Mutating a minibinder against a Desulfurococcaceae thioesterase family protein

The target, a thioesterase family protein from Desulfurococcaceae: MSIQVKVGEECVEEFVVEEKHTASHIGSGTVSVLSTPSMIAFMEKTSLNCVQKYLPPQYTTVGTMVNVRHLKPAPLGGKVVVKSKVVEFDGKRILFEVEALYNNETIGKGLHERYIVDKERFLGKVKAR

The starting minibinder, 77 residues long: GLDEEDLIYLFNLMYRYVKRRLADTPGGTVRIRIDPDGTFTFEADNMPPEEVEEIYAEARELLEEAMEELERRRRRR

Predicted structure:
């Protein structure tokens, strides 16, 4: 079976910033805003979901690269929109352009890479006895 | 040596390790990458350079340990 991920596919997901997604105050720790690791996680989830529909059930993708700028804050309770666009696919490696927005302004953007893997074989390496 | 699946596993392992070590501080540029030739890049301009270097060193140790484990498993075949 040949896996065919469509280059140019663009997907959008919305996330509400919850306490678990926040860093302590910018500079002092009293104002809760979206942390960089959580923004990356939103980008990863959007990218994963964007391509999963092309994969047979035994496959998934795992992240292998990120190169992003976190440009602006988003507050606790804010709605963050993440766009992910497939820009390269070589049969196993998928490269995404990713962008996060708050109030229609870009708050982060860059590149993210994922590889297609067999779920059972990959999990077997993680849980090796 | 290692096959393609092993290399992807190693790439993801390093990626997850470094990502877990990122500062929660918002802002800045984050770059995490492992090239097929084994070159590992970690840059985070919102973290002290000494901490970035420490995480890089720890990630290299993790990589070496994981590679040895994978090689041991392959020798049993």
């Amino acid at each position: 079976m040949s896996i065919q991920v469509k280059v140019g596919e663009e997907c959008v997901e919305e996330f509400v910033v919850e306490e678990k997604h926040t860093a302590s105050h910018i500079g002092s720790g009293t104002v809760s805003v979206l942390s960089t690791p959580s923004m990356i996680a939103f980008m990863e989830k959007t990218s994963l979901n964007c391509v999963q529909k092309y994969l047979p059930p035994q496959y998934t993708t795992v992240g292998t690269m990120v190169n992003v700028r976190h440009l602006k804050p988003a507050p606790l309770g804010g709605k963050v929109v993440v766009k992910s666009k497939v820009v390269e696919f070589d049969g196993k490696r998928i490269l995404f352009e990713v962008e996060a927005l708050y109030n229609n302004e870009t708050i982060g953007k860059g590149l993210h890479e994922r590889y297609i893997v067999d779920k059972e074989r990959f999990l077997g390496k993680v849980k090796a006895r | 040596g290692l096959d393609e699946e092993d290399l992807i596993y190693l790439f993801n392992l390093m990626y997850r390790y470094v990502k877990r070590r990122l500062a929660d501080t918002p802002g800045g540029t984050v770059r995490i990458r492992i090239d097929p030739d084994g070159t590992f890049t970690f840059e985070a301009d919102n973290m002290p350079p000494e901490e970035v270097e420490e995480i890089y060193a720890e990630a290299r140790e993790l990589l070496e340990e994981a590679m040895e484990e994978l090689e041991r498993r392959r020798r049993r075949r």

The site spanned helices, strands and loops of the target. The binder's first strand paired with the target's backbone at Val66 and Val68, and the preceding loop reached target Thr36 and His70. The binder's first helix ran from a region of basic and hydrophobic target residues (Lys92, Tyr115, Arg121, Phe122, Lys125 and Val126) to the target's acidic Glu44.

All structures and binding effects here came from computation, not measurement. Each mutant was made from the template, meaning the best binder up to that point.

1. The mutant with lysine 19 to tyrosine and proline 26 to isoleucine was predicted to be a far weaker binder than the template. In the first helix, Tyr19 gave up the salt bridge to target Glu44 and hydrogen-bonded to the backbone of target Pro37. In the loop, residue 26 moved from target Val33 to Pro73. The lost charge pair was a plausible cost, though either mutation could have contributed.

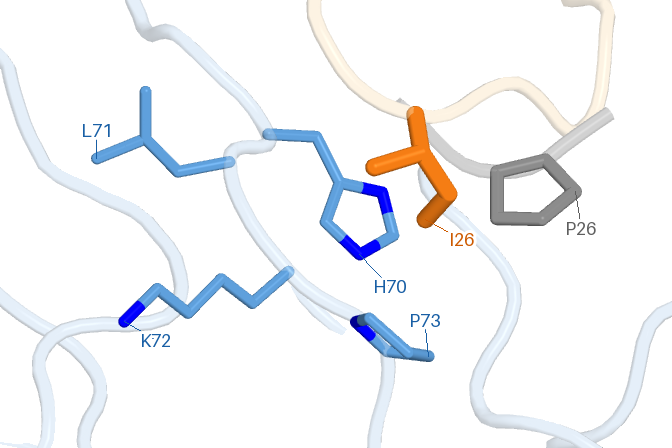
Proline 26 to isoleucine, with the old binder laid onto the new pose, the old side chain gray, the new one orange and target His70, Leu71, Lys72 and Pro73 blue. Here and below, any dashes link polar atoms that lie close in one sampled model; the description keeps to bonds found in a majority of the models.

2. When isoleucine 8 to glutamate and tyrosine 9 to tryptophan were introduced, predicted binding declined steeply. Binder Ile8 had rested against target Lys92 and Tyr115, and Tyr9 against target Phe122, Lys125 and Val126. The mutant could not be placed reliably, so its contacts were unknown. A partly buried charge or an oversized ring may have spoiled the fit.

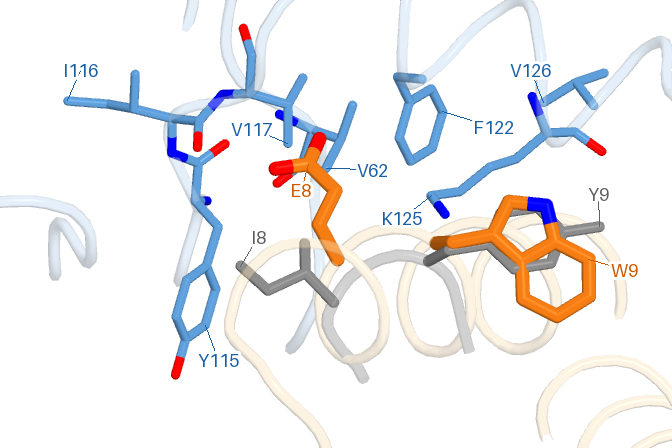
Isoleucine 8 to glutamate and tyrosine 9 to tryptophan, laid onto the earlier pose beside target Tyr115, Phe122, Lys125 and Val126.

3. Glycine 27 to serine with valine 30 to leucine greatly weakened modelled binding. The binder's loop lost the backbone hydrogen bond from residue 27 to target His70. In the strand, Leu30 still paired with target Val68 but lost valine's contact with target Ile40. Glycine permits unusual backbone angles and valine favors strands, so either replacement may have disturbed the local shape.

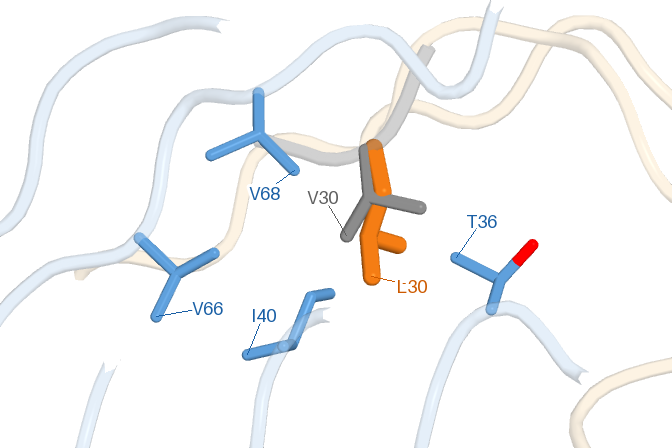
Valine 30 to leucine, with target Thr36, Ile40, Val66 and Val68.

4. Versus the template, aspartate 24 to tryptophan with valine 30 to asparagine was computed to bind far worse. In the loop, Trp24 kept the contact with target Ala23 and spread onto target Val33 and Ser35. Asn30, like leucine, retained the backbone pairing but left target Ile40, hinting that this hydrophobic contact mattered more than added loop surface.

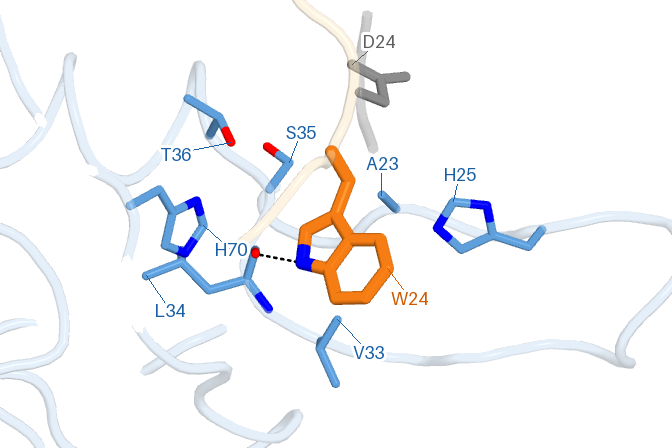
Aspartate 24 to tryptophan, with target Ala23, Val33 and Ser35.

5. With tyrosine 9 to phenylalanine and aspartate 24 to proline, predicted affinity rose, and this mutant became the template. Phe9 met the same target residues, Phe122, Lys125 and Val126, without the hydroxyl. Pro24 stayed against target Ala23 and gained a backbone hydrogen bond with target Thr36. A less polar ring or a stiffer loop could have helped, but the two were not tested separately.

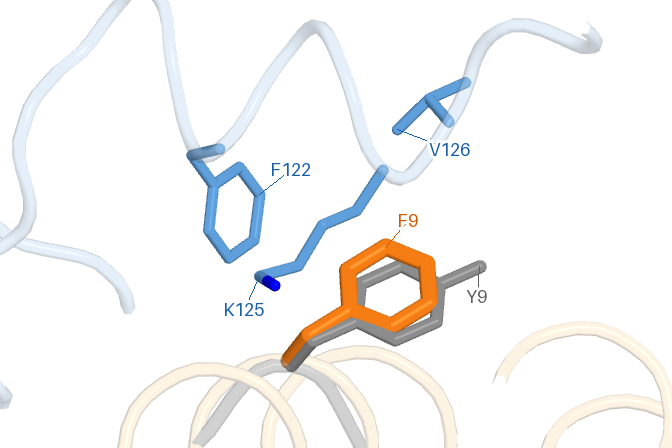
Tyrosine 9 to phenylalanine, with target Phe122, Lys125 and Val126.

6. Next came aspartate 3 to lysine, proline 26 to tyrosine, valine 30 to serine and arginine 31 to tryptophan. The prediction was greatly reduced binding. Binder residue 3 still had no stable partner, and residue 31 remained on target Asn67. Tyr26 left target Val33 for the stretch from His70 to Pro73, while Ser30 lost target Ile40. Both shifts echoed earlier losing mutants.

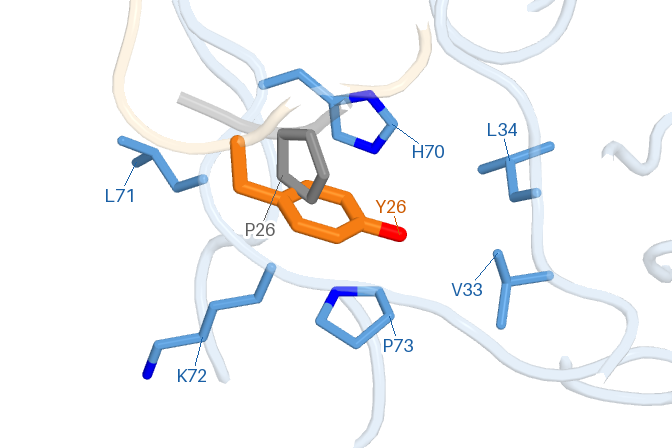
Proline 26 to tyrosine, with the old binder laid onto the new pose near target Val33 and His70 to Pro73.

7. The mutant with glutamate 5 to proline and asparagine 46 to threonine was a much weaker binder in the model. Pro5 only grazed target Arg121, where glutamate had formed a salt bridge, and loop residue 46 lost a marginal contact with target Thr36. Position 5 seemed the likelier cause, since proline removed a charge and may have altered the start of the helix.

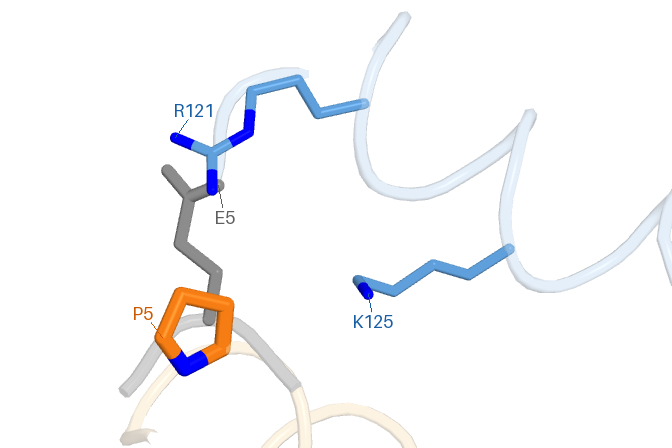
Glutamate 5 to proline, with target Arg121 and Lys125.

8. When phenylalanine 11 to tyrosine, threonine 25 to valine, valine 30 to glutamate and isoleucine 32 to valine were introduced, computed binding declined sharply. The original residues had contacted target Thr64, Thr36, Ile40 and Val66, respectively. No dependable arrangement emerged for the mutant. A charge beside target Ile40 would probably have been costly, but it was only one suspect.

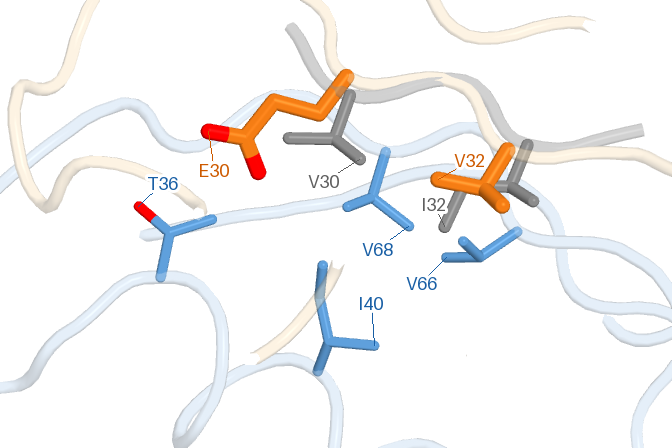
Valine 30 to glutamate and isoleucine 32 to valine, with target Ile40, Val66 and Val68.

9. Glutamate 5 to asparagine with tyrosine 15 to tryptophan severely weakened predicted binding. Neutral Asn5 lost the salt bridge to target Arg121. Binder Tyr15 had hydrogen-bonded to target Glu44 and lain along target residues 63 to 66, whereas Trp15 leaned on target Ile40. The whole binder shifted, and its Phe9 left target Phe122 and Lys125, perhaps because tryptophan did not fit tyrosine's place.

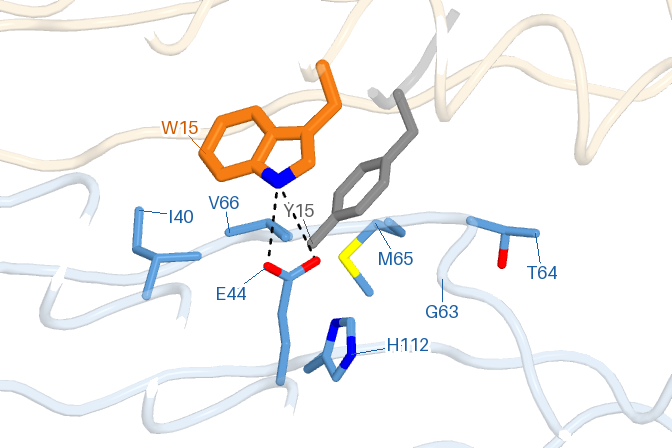
Tyrosine 15 to tryptophan, with target Ile40, Glu44 and Gly63 to Val66.

10. Versus the template, isoleucine 8 to leucine with alanine 23 to asparagine was expected to bind worse. Leu8 kept target Tyr115 but lost target Lys92, and binder Asn23 only brushed the surface, as alanine had. Farther along the helix, Asn12 lost target Val62 and Tyr15 lost target Thr64. Different branching at position 8 may have changed how the helix sat.

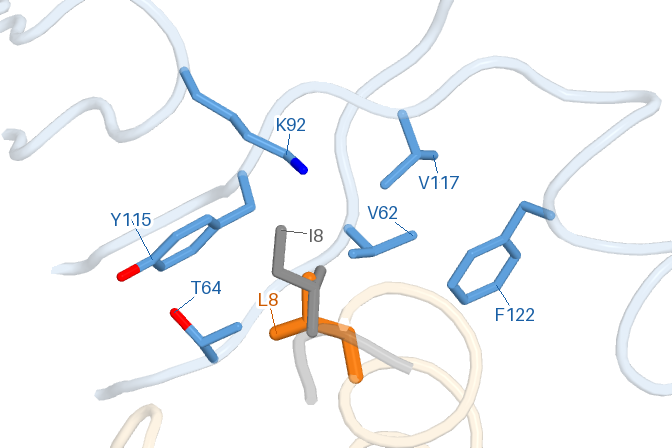
Isoleucine 8 to leucine, with target Val62, Lys92 and Tyr115.

11. With glutamate 4 to serine and proline 24 to lysine, modelled affinity fell. Ser4, at the start of the helix, lost the salt bridge to target Lys92. Lys24 kept proline's contacts and added target Ser35 and Pro37, but binder Gly27 lost a hydrogen bond to target Thr36. Either the missing charge pair or a looser loop could have been responsible.

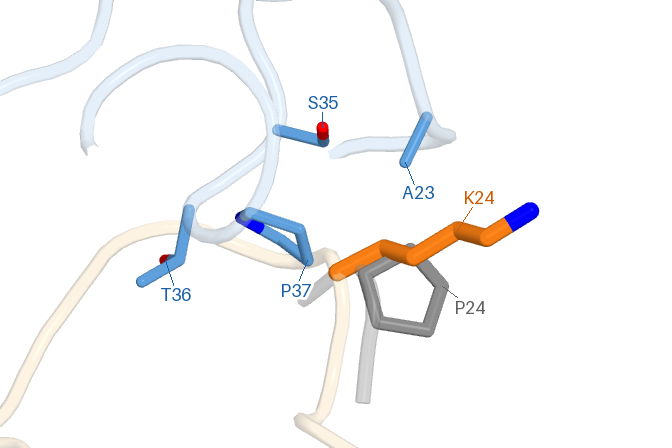
Proline 24 to lysine, with target Ala23, Ser35, Thr36 and Pro37.

12. For aspartate 3 to proline with glutamate 4 to aspartate, the prediction was reduced binding. Binder residue 3 made no lasting contact in either form. Asp4 kept the negative charge but scarcely reached target Lys92, suggesting that a side chain one carbon shorter could not sustain the salt bridge. The bond from binder Gly27 to target Thr36 also disappeared.

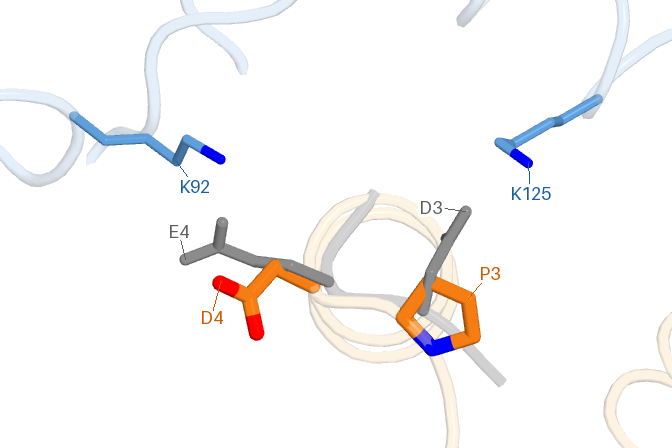
Glutamate 4 to aspartate and aspartate 3 to proline, with target Lys92 and Lys125.

13. The mutant with isoleucine 8 to leucine and phenylalanine 11 to tyrosine was predicted to be a far weaker binder. Leu8 again lost target Lys92, this time reaching target Val117. Tyr11 came away from target Thr64, and binder Val30 from target Ile40. The drop exceeded that of the earlier Leu8 mutant, so the added hydroxyl may have been hard to accommodate.

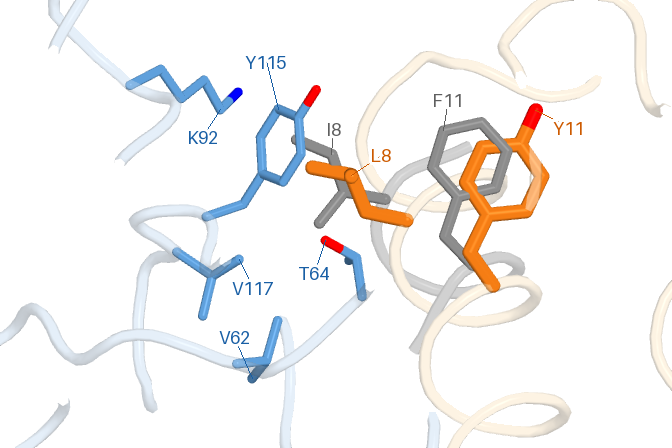
Isoleucine 8 to leucine and phenylalanine 11 to tyrosine, with target Thr64, Lys92, Tyr115 and Val117.

14. When aspartate 3 to asparagine and phenylalanine 9 to leucine were introduced, computed binding declined greatly. Binder residue 3 remained without a steady partner, and Leu9 touched the same target residues as phenylalanine had. Binder Glu5 packed less against target Arg121, and Gly27 lost its bond to target Thr36, but these contacts did not readily explain so large a loss.

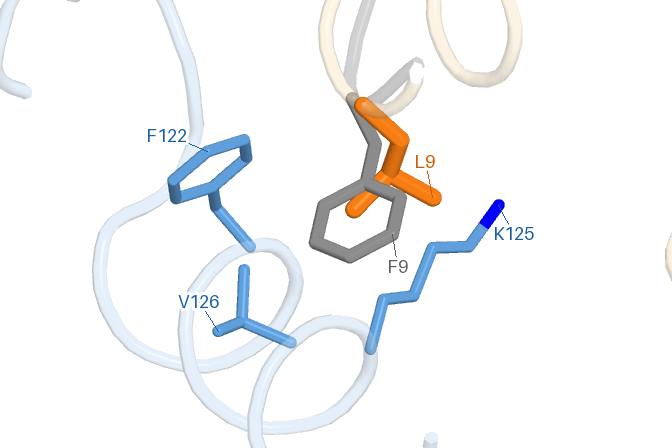
Phenylalanine 9 to leucine, with target Phe122, Lys125 and Val126.

15. Lysine 19 to methionine with arginine 31 to valine weakened predicted binding. Met19 settled against target Pro37 and Ile40 but could not form lysine's salt bridge to target Glu44. Val31 stayed on target Asn67. As with tyrosine at position 19, new packing apparently failed to make up for the positive charge.

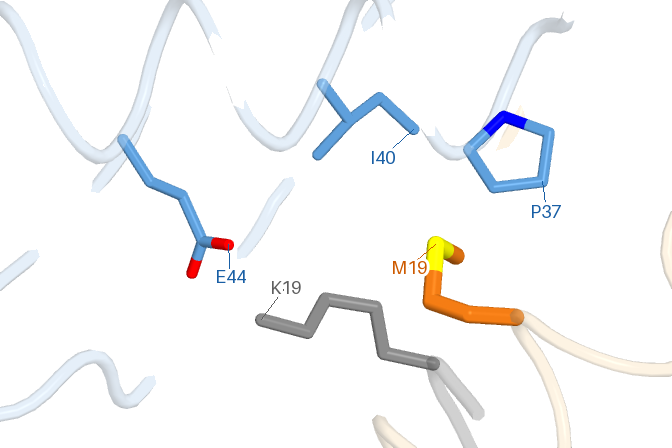
Lysine 19 to methionine, with target Pro37, Ile40 and Glu44.

16. Versus the template, phenylalanine 9 to arginine with alanine 23 to serine bound about equally well in the model, and was not kept. Arg9 lost target Val126 but still lay against target Phe122 and Lys125. Its new hydrogen bond to the backbone of target Arg121 may have offset repulsion from that lysine. Binder residue 23 skimmed target Pro37 in both forms.

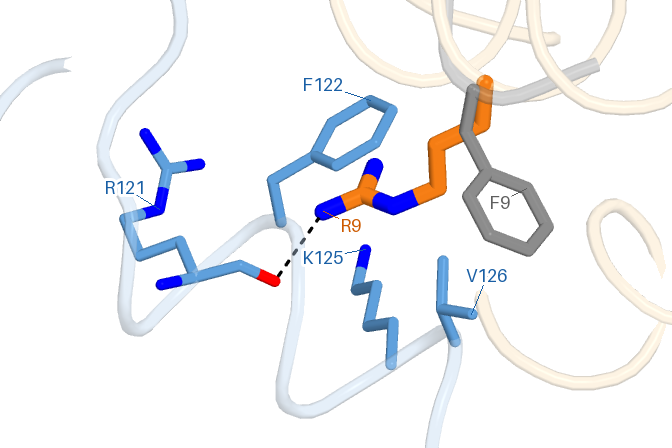
Phenylalanine 9 to arginine, with target Arg121, Phe122, Lys125 and Val126.

17. With glutamate 5 to aspartate, lysine 19 to arginine, arginine 31 to isoleucine and aspartate 45 to glutamate, predicted affinity rose, and all four mutations entered the template. Asp5 formed a salt bridge to target Lys92 as well as Arg121. Arg19 kept the bridge to target Glu44, added packing against target Pro37 and Ile40, and hydrogen-bonded to that proline's backbone. Ile31 stayed on target Asn67, and residue 45 still had no stable partner. Arginine's combination of charge and packing offered an explanation, although no mutation was isolated.

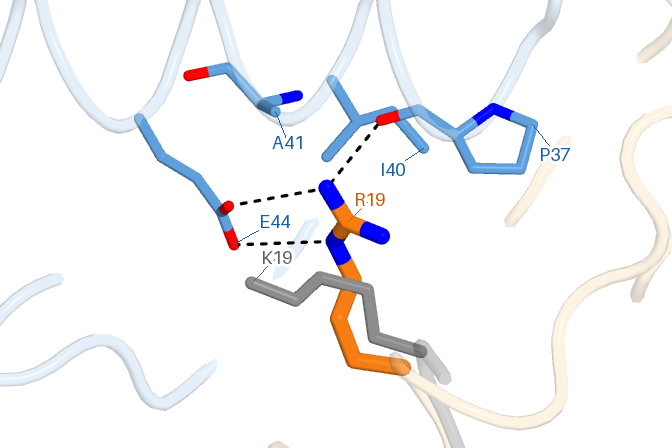
Lysine 19 to arginine, with target Pro37, Ile40, Ala41 and Glu44.

18. Next came phenylalanine 11 to alanine with threonine 29 to glutamate. The prediction was essentially unchanged binding, so the template stayed. Ala11 still touched target Thr64. Glu29 kept threonine's contact with target Arg69 and added a salt bridge to it, and binder Glu45 formed one too. Either these charge pairs balanced the loss of the ring, or neither mutation mattered much.

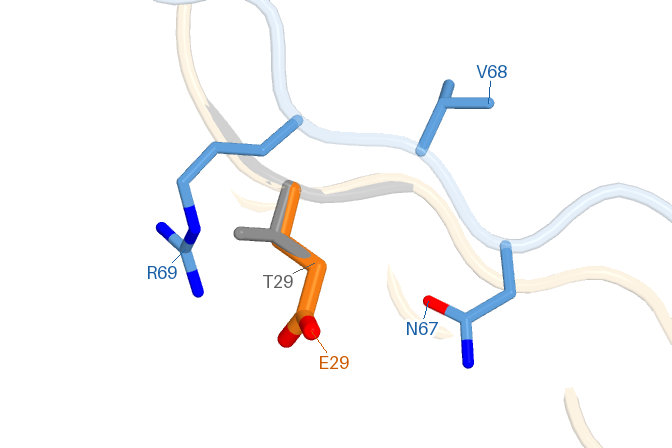
Threonine 29 to glutamate, with target Asn67, Val68 and Arg69.

19. The mutant with phenylalanine 9 to histidine and tyrosine 15 to leucine was computed to be a far weaker binder than the template. His9 kept target Val126 and reached Arg129, but left target Phe122 and Lys125. Leu15 hardly met target Glu44 and lost tyrosine's packing along the target strand. The helix had probably loosened at both points.

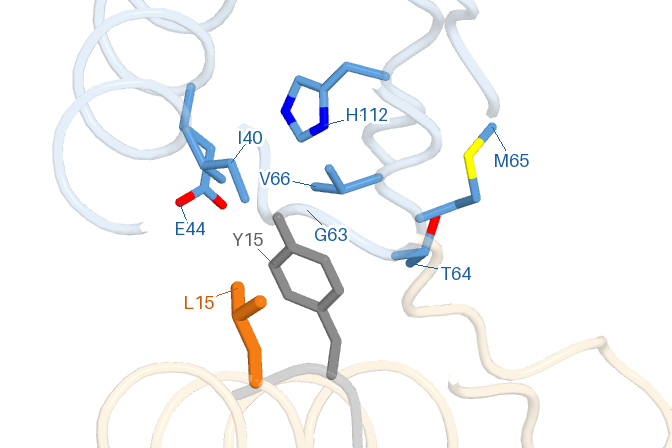
Tyrosine 15 to leucine, with target Glu44 and Gly63 to Val66.

The best design overall was mutant 17, which was predicted to bind better than the start and had a confidently modelled interface. It carried tyrosine 9 to phenylalanine and aspartate 24 to proline from mutant 5, plus glutamate 5 to aspartate, lysine 19 to arginine, arginine 31 to isoleucine and aspartate 45 to glutamate.

Its sequence: GLDEDDLIFLFNLMYRYVRRRLAPTPGGTVIIRIDPDGTFTFEAENMPPEEVEEIYAEARELLEEAMEELERRRRRR

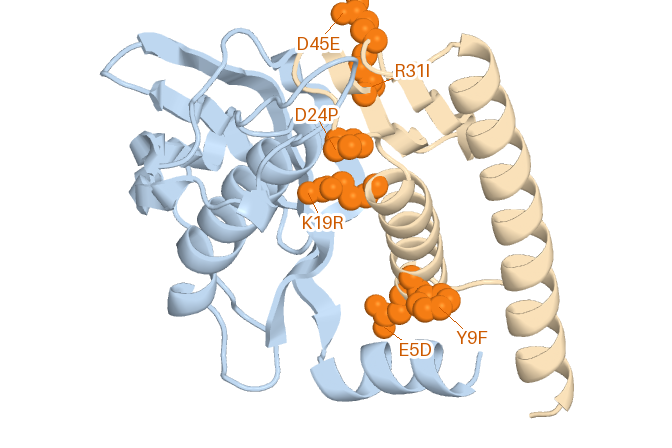
The whole final complex, with the target pale blue, the binder pale orange and side chains that differ from the start as orange spheres.

Because mutations always came in groups, the preferences at single positions remained inferences. Along the binder's first helix, the predictions favored an acid at position 5 for target Arg121, isoleucine at 8 for target Lys92 and Tyr115, and tyrosine at 15 for target Glu44 and the neighboring strand. Position 19 did best with a long, positive side chain that also reached Glu44. Glutamate was preferred to shorter residues at 4, although its salt bridge was absent from the final model. Position 9 followed no simple rule: phenylalanine and arginine both served, while mutants carrying leucine, histidine or tryptophan fared badly.

In the binder's loop and strand, the predictions favored prolines at 24 and 26, glycine at 27, backbone pairing with target Val66, Val68 and His70, and valine at 30 against target Ile40. Alanine at 11 and glutamate at 29 were tolerated together. The predictions argued against replacing Val30 or Tyr15, removing the charge at 5 or 19, and placing tyrosine at 11 or a bulky residue at 26, even when such mutants gained contacts elsewhere.